# Tuning an antibody against methylglyoxal synthase

The target was methylglyoxal synthase from *Rhizobium etli*. Its binding site spanned helices, a strand and loops, mixing charged side chains with hydrophobic ones.

Target sequence: MAGSKCLALIAHDQKKDDMAAFARANQELLSRWKIVATGTTGGRVLDAAPDLDVTRLKSGPLGGDQQIGALISTGEVDALIFFVDPLTPMPHDVDVKALMRLAIVYDIPMALNHATAIKLLPTLEA

Starting antibody Fv: VH: QITLKESGPTLVKPTQTLTLTCTFSGFSAADNLEDFSWIRQPPGKALEWLALITFDGETYNNPSLKSRLTVTKDTSKNQVVLTMTNMDPVDTATYYCARITLDDSLDYWGQGTLVTVSS VL: DIQMTQSPSSLSTSVGDRVTITCRASQGIYKNLAWYQQKPGKAPKLLIYEASRLQSGVASRFSGSGSGTDFTFTISSLQPEDVATYFCQQFKDIPWTFGQGTKLEIK

Backbone model:
Amino acid sequence: MAGSKCLALIAHDQKKDDMAAFARANQELLSRWKIVATGTTGGRVLDAAPDLDVTRLKSGPLGGDQQIGALISTGEVDALIFFVDPLTPMPHDVDVKALMRLAIVYDIPMALNHATAIKLLPTLEA
Amino acid sequence: QITLKESGPTLVKPTQTLTLTCTFSGFSAADNLEDFSWIRQPPGKALEWLALITFDGETYNNPSLKSRLTVTKDTSKNQVVLTMTNMDPVDTATYYCARITLDDSLDYWGQGTLVTVSS
Amino acid sequence: DIQMTQSPSSLSTSVGDRVTITCRASQGIYKNLAWYQQKPGKAPKLLIYEASRLQSGVASRFSGSGSGTDFTFTISSLQPEDVATYFCQQFKDIPWTFGQGTKLEIK
């Protein structure tokens, strides 16, 4: 992508408030990115930080994770922040294994929790 | 102006197959980016979700009706089509199509069509 | 399947009164809940999504709250045009399910 890199933001339901808080706290760094986010995660991010350049994809249950996976595989996502909830599995939740495998195969930076994301984001070039 | 309209027969005999068409307008020429749902409401009763079709053509059916339902989308005609086999008098209801938002809520509904199943 | 239970099933009250309707999910749905208004012979109208977010064009007297299993819908000051049946709907998991509805009438 000419001029800007793309950051994918995803959160399981119980982590969406944390993702929104993360976006609010890091608005200046995030403002340098084009952001793709699954539907409701993207909505929460925009509520918390309305000036960010967020493209909302479908919700995770309706294929948003597949859309992110496709973008990773075509080189259109340069980093992934996915706040995972390991304690509340649901049948149609975003598939952690599938996205993690793609991030590994295509060698993109990845954070799976807040602690890693706050260390990772400042080191990334937008 | 976004609109949806259901069309099809209003009277069906038991065992027949029902076909309902939802015609949508006011969306972009790339209307294949929209997701749609079918919902029904028996007279005086709660709404029942029937099925949905995603922008890329995947379908999800209510498991209680799974084998009876088929949903297809014809983007060239701006139509979503519900087919329901083996109709029974208990299937008498008003049938709605609706658009699914990125938040998975239903923000635009058609006016509904009453389908009566009787001999 | 996630069952949605509304309370009360019917309610009769006066113009200007505060109206409260509750919806309980059989398992946790986070904030994945919508509220709809349906007038006789009409399709439902979306009022509230994600438990508390007001749909565009909907009057500010309508509000929603809750997370997890217990949700509340409120009309701060009942107006004559608010006579309708109100439904909650969960969209956490398919099959999506609706509450049985609350019929609201004016005394």

H: and L: mark the binder's heavy and light chains, target residues have no prefix, and numbering is sequential along each chain. Every structure and binding effect here was computed, not measured.

Initially, the heavy chain gripped R56, K58 and L62, while the light chain reached D13, R44 and H92. Each candidate was built from the best design so far, called the reference.

## 1. L:I94E

With L:I94E, the binder's predicted hold on the target was stronger, making this the reference. In CDR-L3, isoleucine had rested against H92, whereas glutamate only grazed H92 and L62. These contacts did not explain the gain.

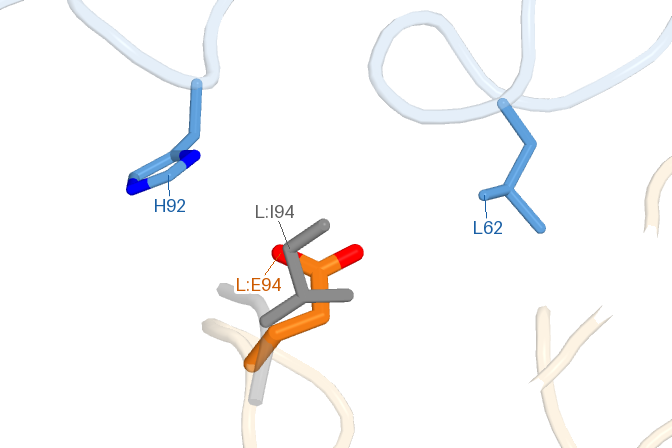
L:I94E is shown with the old side chain gray, the new one orange, and target residues L62 and H92 blue. Here and below, any dashes link polar atoms that lie close in one sampled model; a bond that most other predictions lack is treated as absent in the text.

## 2. H:E34Q

H:E34Q was predicted to destabilize binding and was dropped. Both side chains merely brushed K58 from CDR-H1. Removing a negative charge near that lysine may have mattered, but the contacts offered no clear cause.

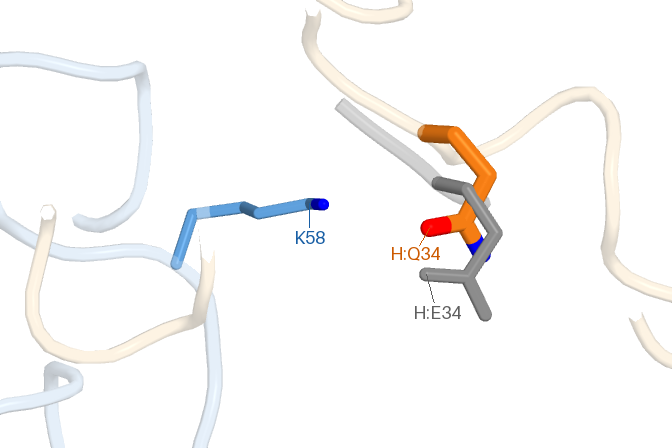
H:E34Q is shown beside target K58.

## 3. H:T54I/H:D103E

H:T54I/H:D103E slightly improved modelled engagement and became the reference. In CDR-H2, isoleucine packed against L62, which threonine had hardly reached, and neighboring H:F55 gained contact with G63. In CDR-H3, glutamate preserved aspartate's salt bridge to R56. Neither substitution could be credited alone.

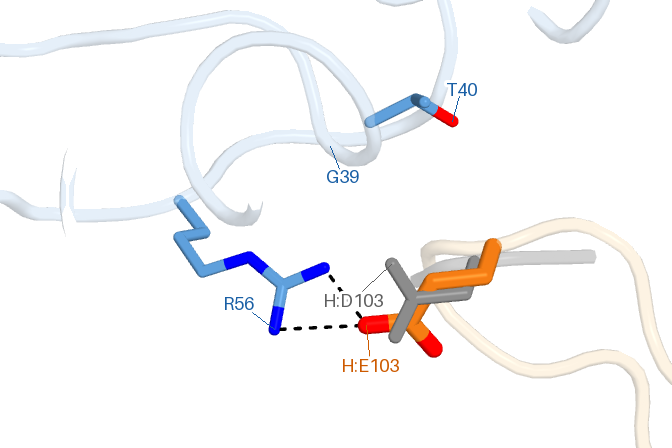
H:D103E is shown with target G39, T40 and R56.

## 4. H:D35P/L:K92Y

Next to the reference, H:D35P/L:K92Y was predicted to bind far worse, with no reliable pose. H:D35 in CDR-H1 had formed a salt bridge with K58, and L:K92 in CDR-L3 another with D13. Losing either charge, or constraining the backbone with proline, could have been responsible.

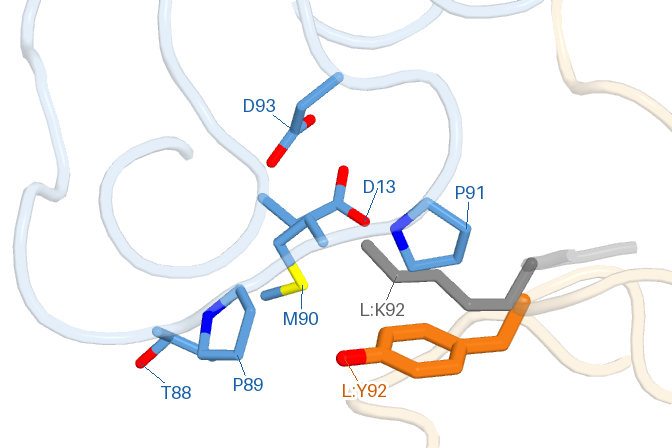
L:K92Y is shown among target residues including D13, M90 and D93.

## 5. H:D35N

H:D35N slightly boosted predicted affinity and was kept. Asparagine traded the K58 salt bridge for a hydrogen bond to the backbone of L62, while H:E34 took over pairing with K58. The binder thus seemed to gain a backbone anchor without leaving the lysine unpaired.

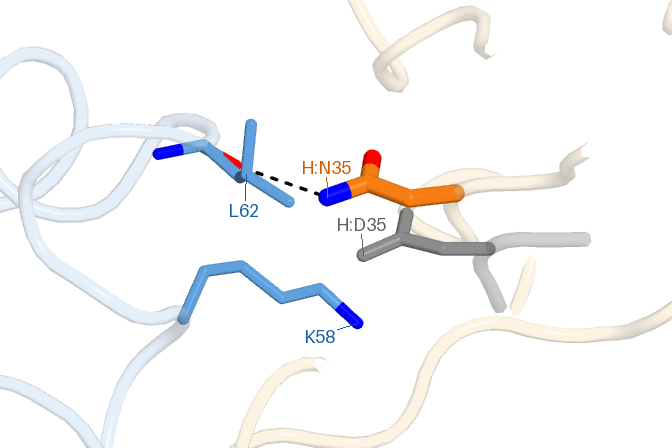
H:D35N is shown with target K58 and L62.

## 6. L:K92H

With L:K92H, the modelled association seemed to hold, and the reference stayed. Lysine had bridged to D13 and packed against M90; histidine only skimmed them. A new salt bridge between L:K31 and D17 may have compensated.

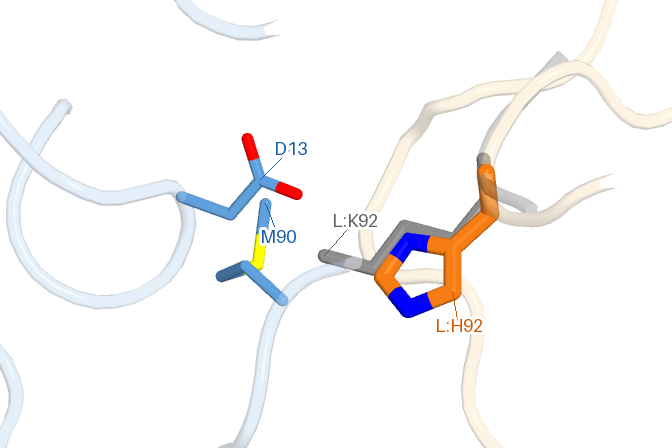
L:K92H is shown with target D13 and M90.

## 7. H:E34Y

In the H:E34Y candidate, the predicted hold was about unchanged, so glutamate remained. Tyrosine gave up the K58 salt bridge and scarcely met the lysine, although H:N35 now packed against it. That bridge appeared dispensable here.

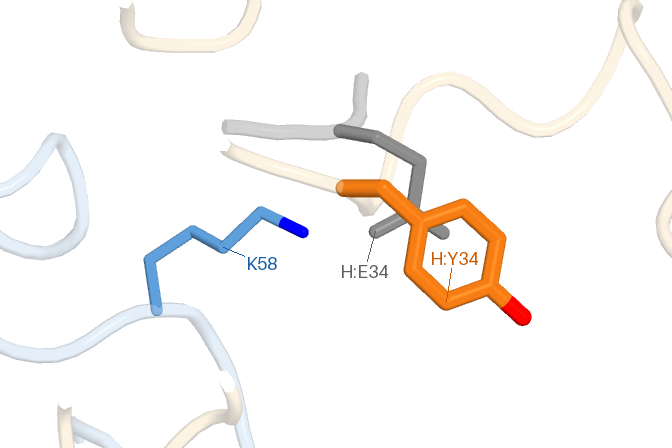
H:E34Y is shown beside target K58.

## 8. H:F55D

H:F55D came out as strongly destabilizing for computed binding and was discarded. The CDR-H2 phenylalanine had lain against K58, G63 and Q67. Aspartate formed a salt bridge to K58, but the pose shifted and CDR-H1 lost its bonds to K58 and L62. A charge pair apparently could not replace the ring's broad packing.

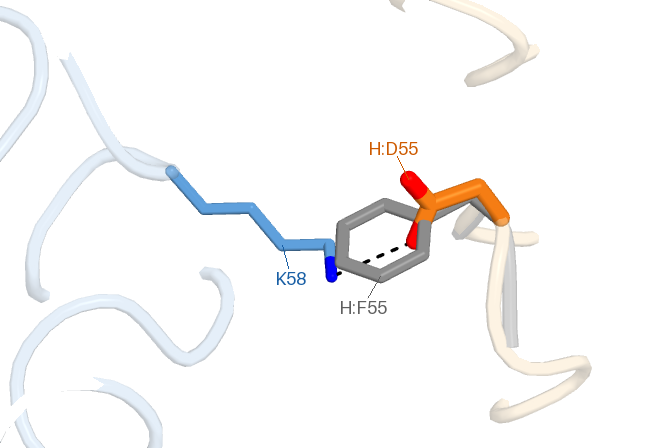
H:F55D is shown near target K58, with the old binder overlaid on the new pose.

## 9. H:L102Q

H:L102Q left predicted engagement comparable to the reference and was not adopted. Leucine in CDR-H3 had leaned on R56 and K58. Glutamine packed against L57 and K58 and hydrogen-bonded to the backbone of R56 and L57, while its own backbone bonded to that of S59. Burying polar groups means stripping away water, which may have cancelled the benefit.

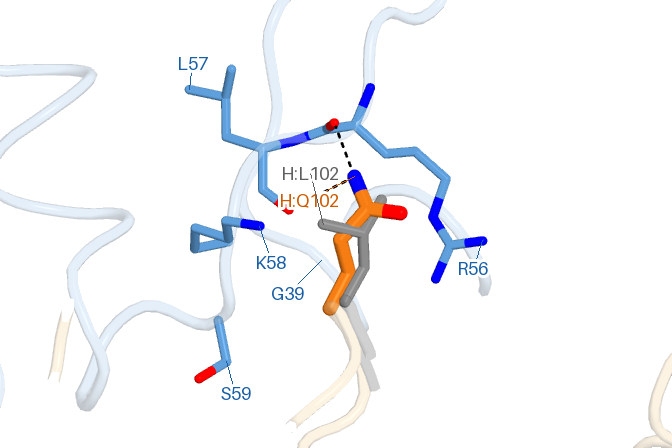
H:L102Q is shown with target G39 and R56 through S59.

## 10. H:I54T/L:E94I

H:I54T/L:E94I, restoring two starting residues, was predicted to bind worse than the reference. Threonine kept contact with L62 and added K58, while L:I94 met L62 in place of glutamate's hydrogen bond and packing with H92. The pose shifted, breaking CDR-H1's bonds to K58 and L62. The loss agreed with candidate 1, though the two effects were not separated.

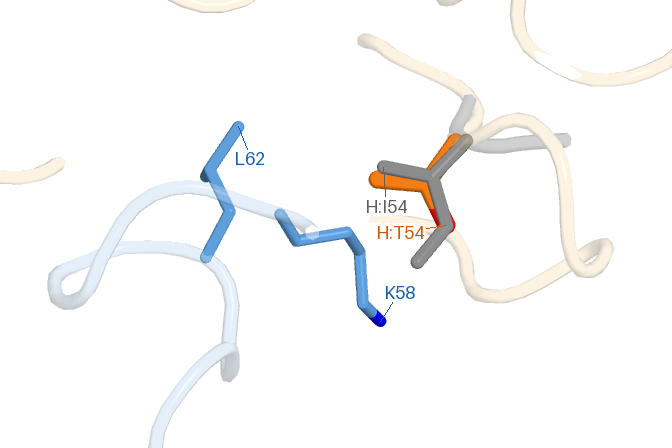
H:I54T is shown with target K58 and L62, the old binder overlaid on the new pose.

## 11. H:I54Y

H:I54Y severely compromised predicted affinity and was rejected. Isoleucine had sat against L62; with tyrosine, the binder could not be placed with confidence. The ring was probably too bulky for this spot.

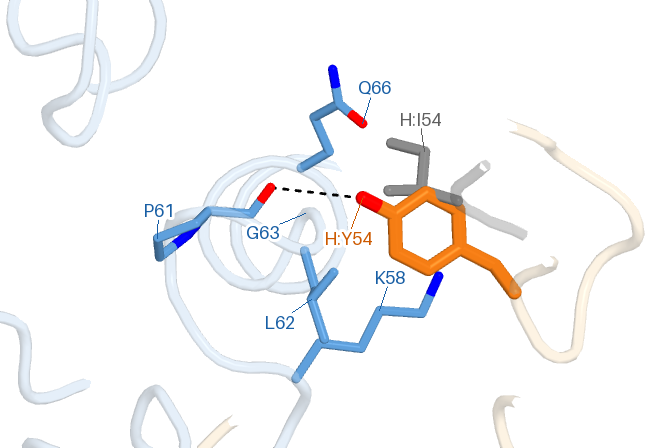
H:I54Y is shown among target residues including K58, L62 and Q66.

## 12. H:E103D

With H:E103D, the modelled association improved, giving a new reference. Both acids formed a salt bridge with R56, but the restored aspartate hydrogen-bonded to T40, where glutamate had only packed. The shorter side chain seemed better placed to serve both partners.

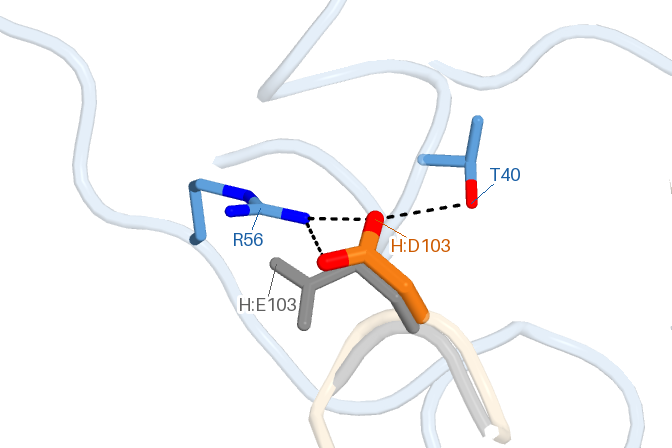
H:E103D is shown with target T40 and R56.

## 13. H:N35Y/H:I54Y/L:E94N

In H:N35Y/H:I54Y/L:E94N, the predicted hold was far weaker, and no trustworthy pose emerged. The replaced residues had held the backbone of L62, packed against L62 and bonded to H92, respectively. H:I54Y had been damaging alone and might have sufficed, leaving the other effects unknown.

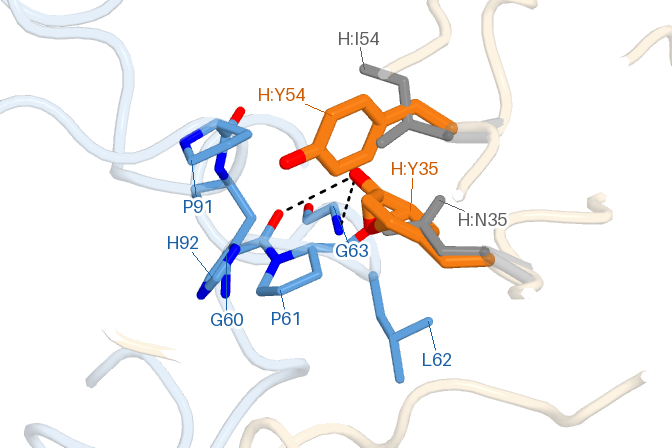
H:N35Y/H:I54Y is shown near target P61, L62 and H92, with the old binder overlaid on the new pose.

## 14. H:L33Q/H:I54T/H:D56L

H:L33Q/H:I54T/H:D56L was predicted to stabilize binding slightly and was carried forward. H:Q33 in CDR-H1 kept the backbone hydrogen bond to K58, which needs no particular side chain, and H:T54 still packed against L62. In CDR-H2, H:L56 replaced a hydrogen bond to Q66 with packing. The gain could not be assigned to any one substitution.

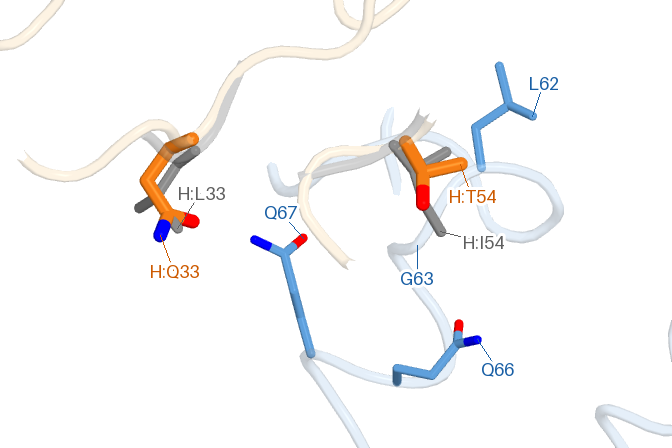
H:L33Q/H:I54T is shown with target L62, G63, Q66 and Q67.

## 15. L:E94S

Computed engagement with L:E94S was comparable to the reference, which stayed. Serine barely reached H92, losing glutamate's hydrogen bond and packing. A new bond from H:Y60 to the backbone of P61 may have offset this.

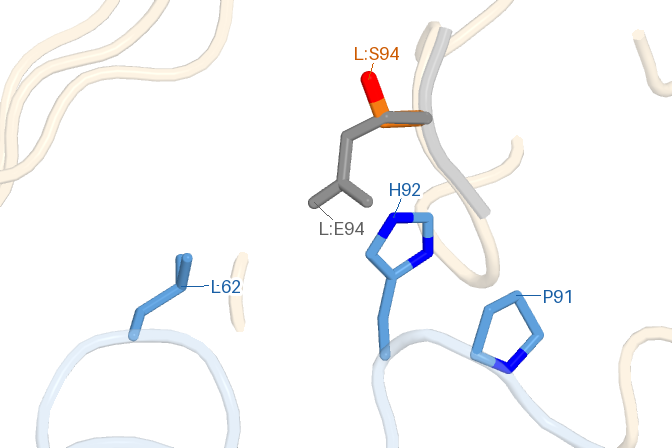
L:E94S is shown with target L62, P91 and H92.

## 16. L:E50W

L:E50W was predicted to bind about as well as the reference and was not kept. Glutamate in CDR-L2 had touched T40, while tryptophan also covered D13 and K16. Hydrogen bonds to Q66 and R44 were lost elsewhere, perhaps balancing the wider packing.

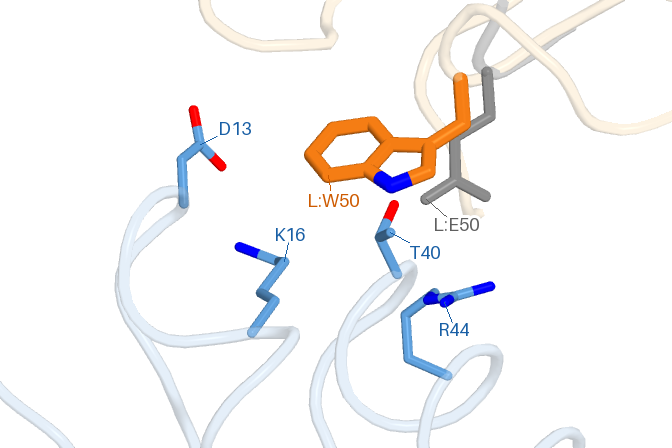
L:E50W is shown with target D13, K16, T40 and R44.

## 17. L:E94L

L:E94L left predicted affinity essentially intact, and glutamate was retained. Leucine packed against H92 without glutamate's hydrogen bond, but neighboring L:D93 supplied one. As with serine, a negative charge here seemed unnecessary.

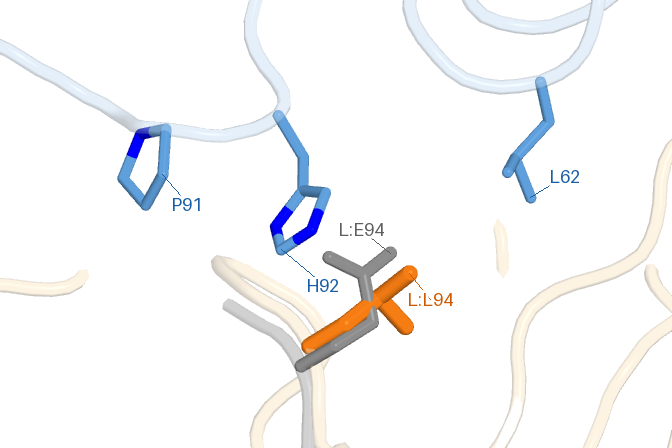
L:E94L is shown with target L62, P91 and H92.

## The resulting design

Candidate 14 was the overall best, with far better predicted binding than the start. Its net substitutions were H:L33Q/H:D35N/H:D56L/L:I94E.

Final sequence: VH: QITLKESGPTLVKPTQTLTLTCTFSGFSAADNQENFSWIRQPPGKALEWLALITFLGETYNNPSLKSRLTVTKDTSKNQVVLTMTNMDPVDTATYYCARITLDDSLDYWGQGTLVTVSS VL: DIQMTQSPSSLSTSVGDRVTITCRASQGIYKNLAWYQQKPGKAPKLLIYEASRLQSGVASRFSGSGSGTDFTFTISSLQPEDVATYFCQQFKDEPWTFGQGTKLEIK

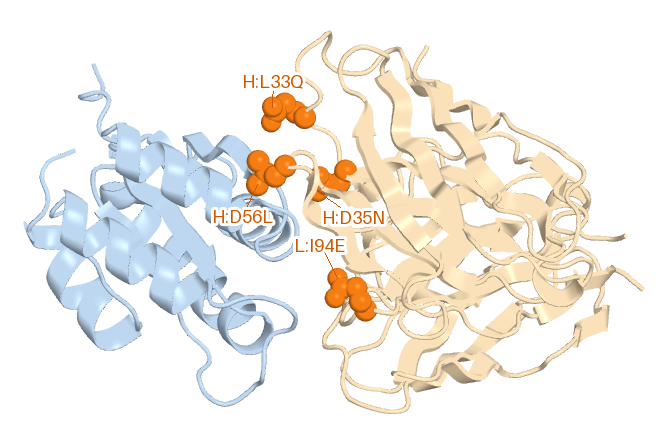
The final complex is shown with the target pale blue, the binder pale orange, and side chains that differ from the start as orange spheres.

## What this target wants

The predictions favored a close fit around the target loop from K58 to G63. That meant an aromatic ring at H:55 against K58, G63 and Q67, asparagine at H:35 for the backbone of L62, and a modestly sized threonine or isoleucine at H:54. H:L52, H:I100 and L:W96 also surrounded L62, though they were never varied.

Nearby, aspartate was preferred to glutamate at H:103, linking R56 and T40. At L:94, beside H92, glutamate outperformed isoleucine, but serine and leucine later matched it. H:102, L:50 and L:92 each tolerated a quite different side chain without gain.

The predictions argued against tyrosine at H:54, aspartate at H:55, the H:D35P/L:K92Y pair and, in the early design where it was tried, glutamine at H:34. Overall, they favored preserving the fit around K58 and L62 over simply adding contacts.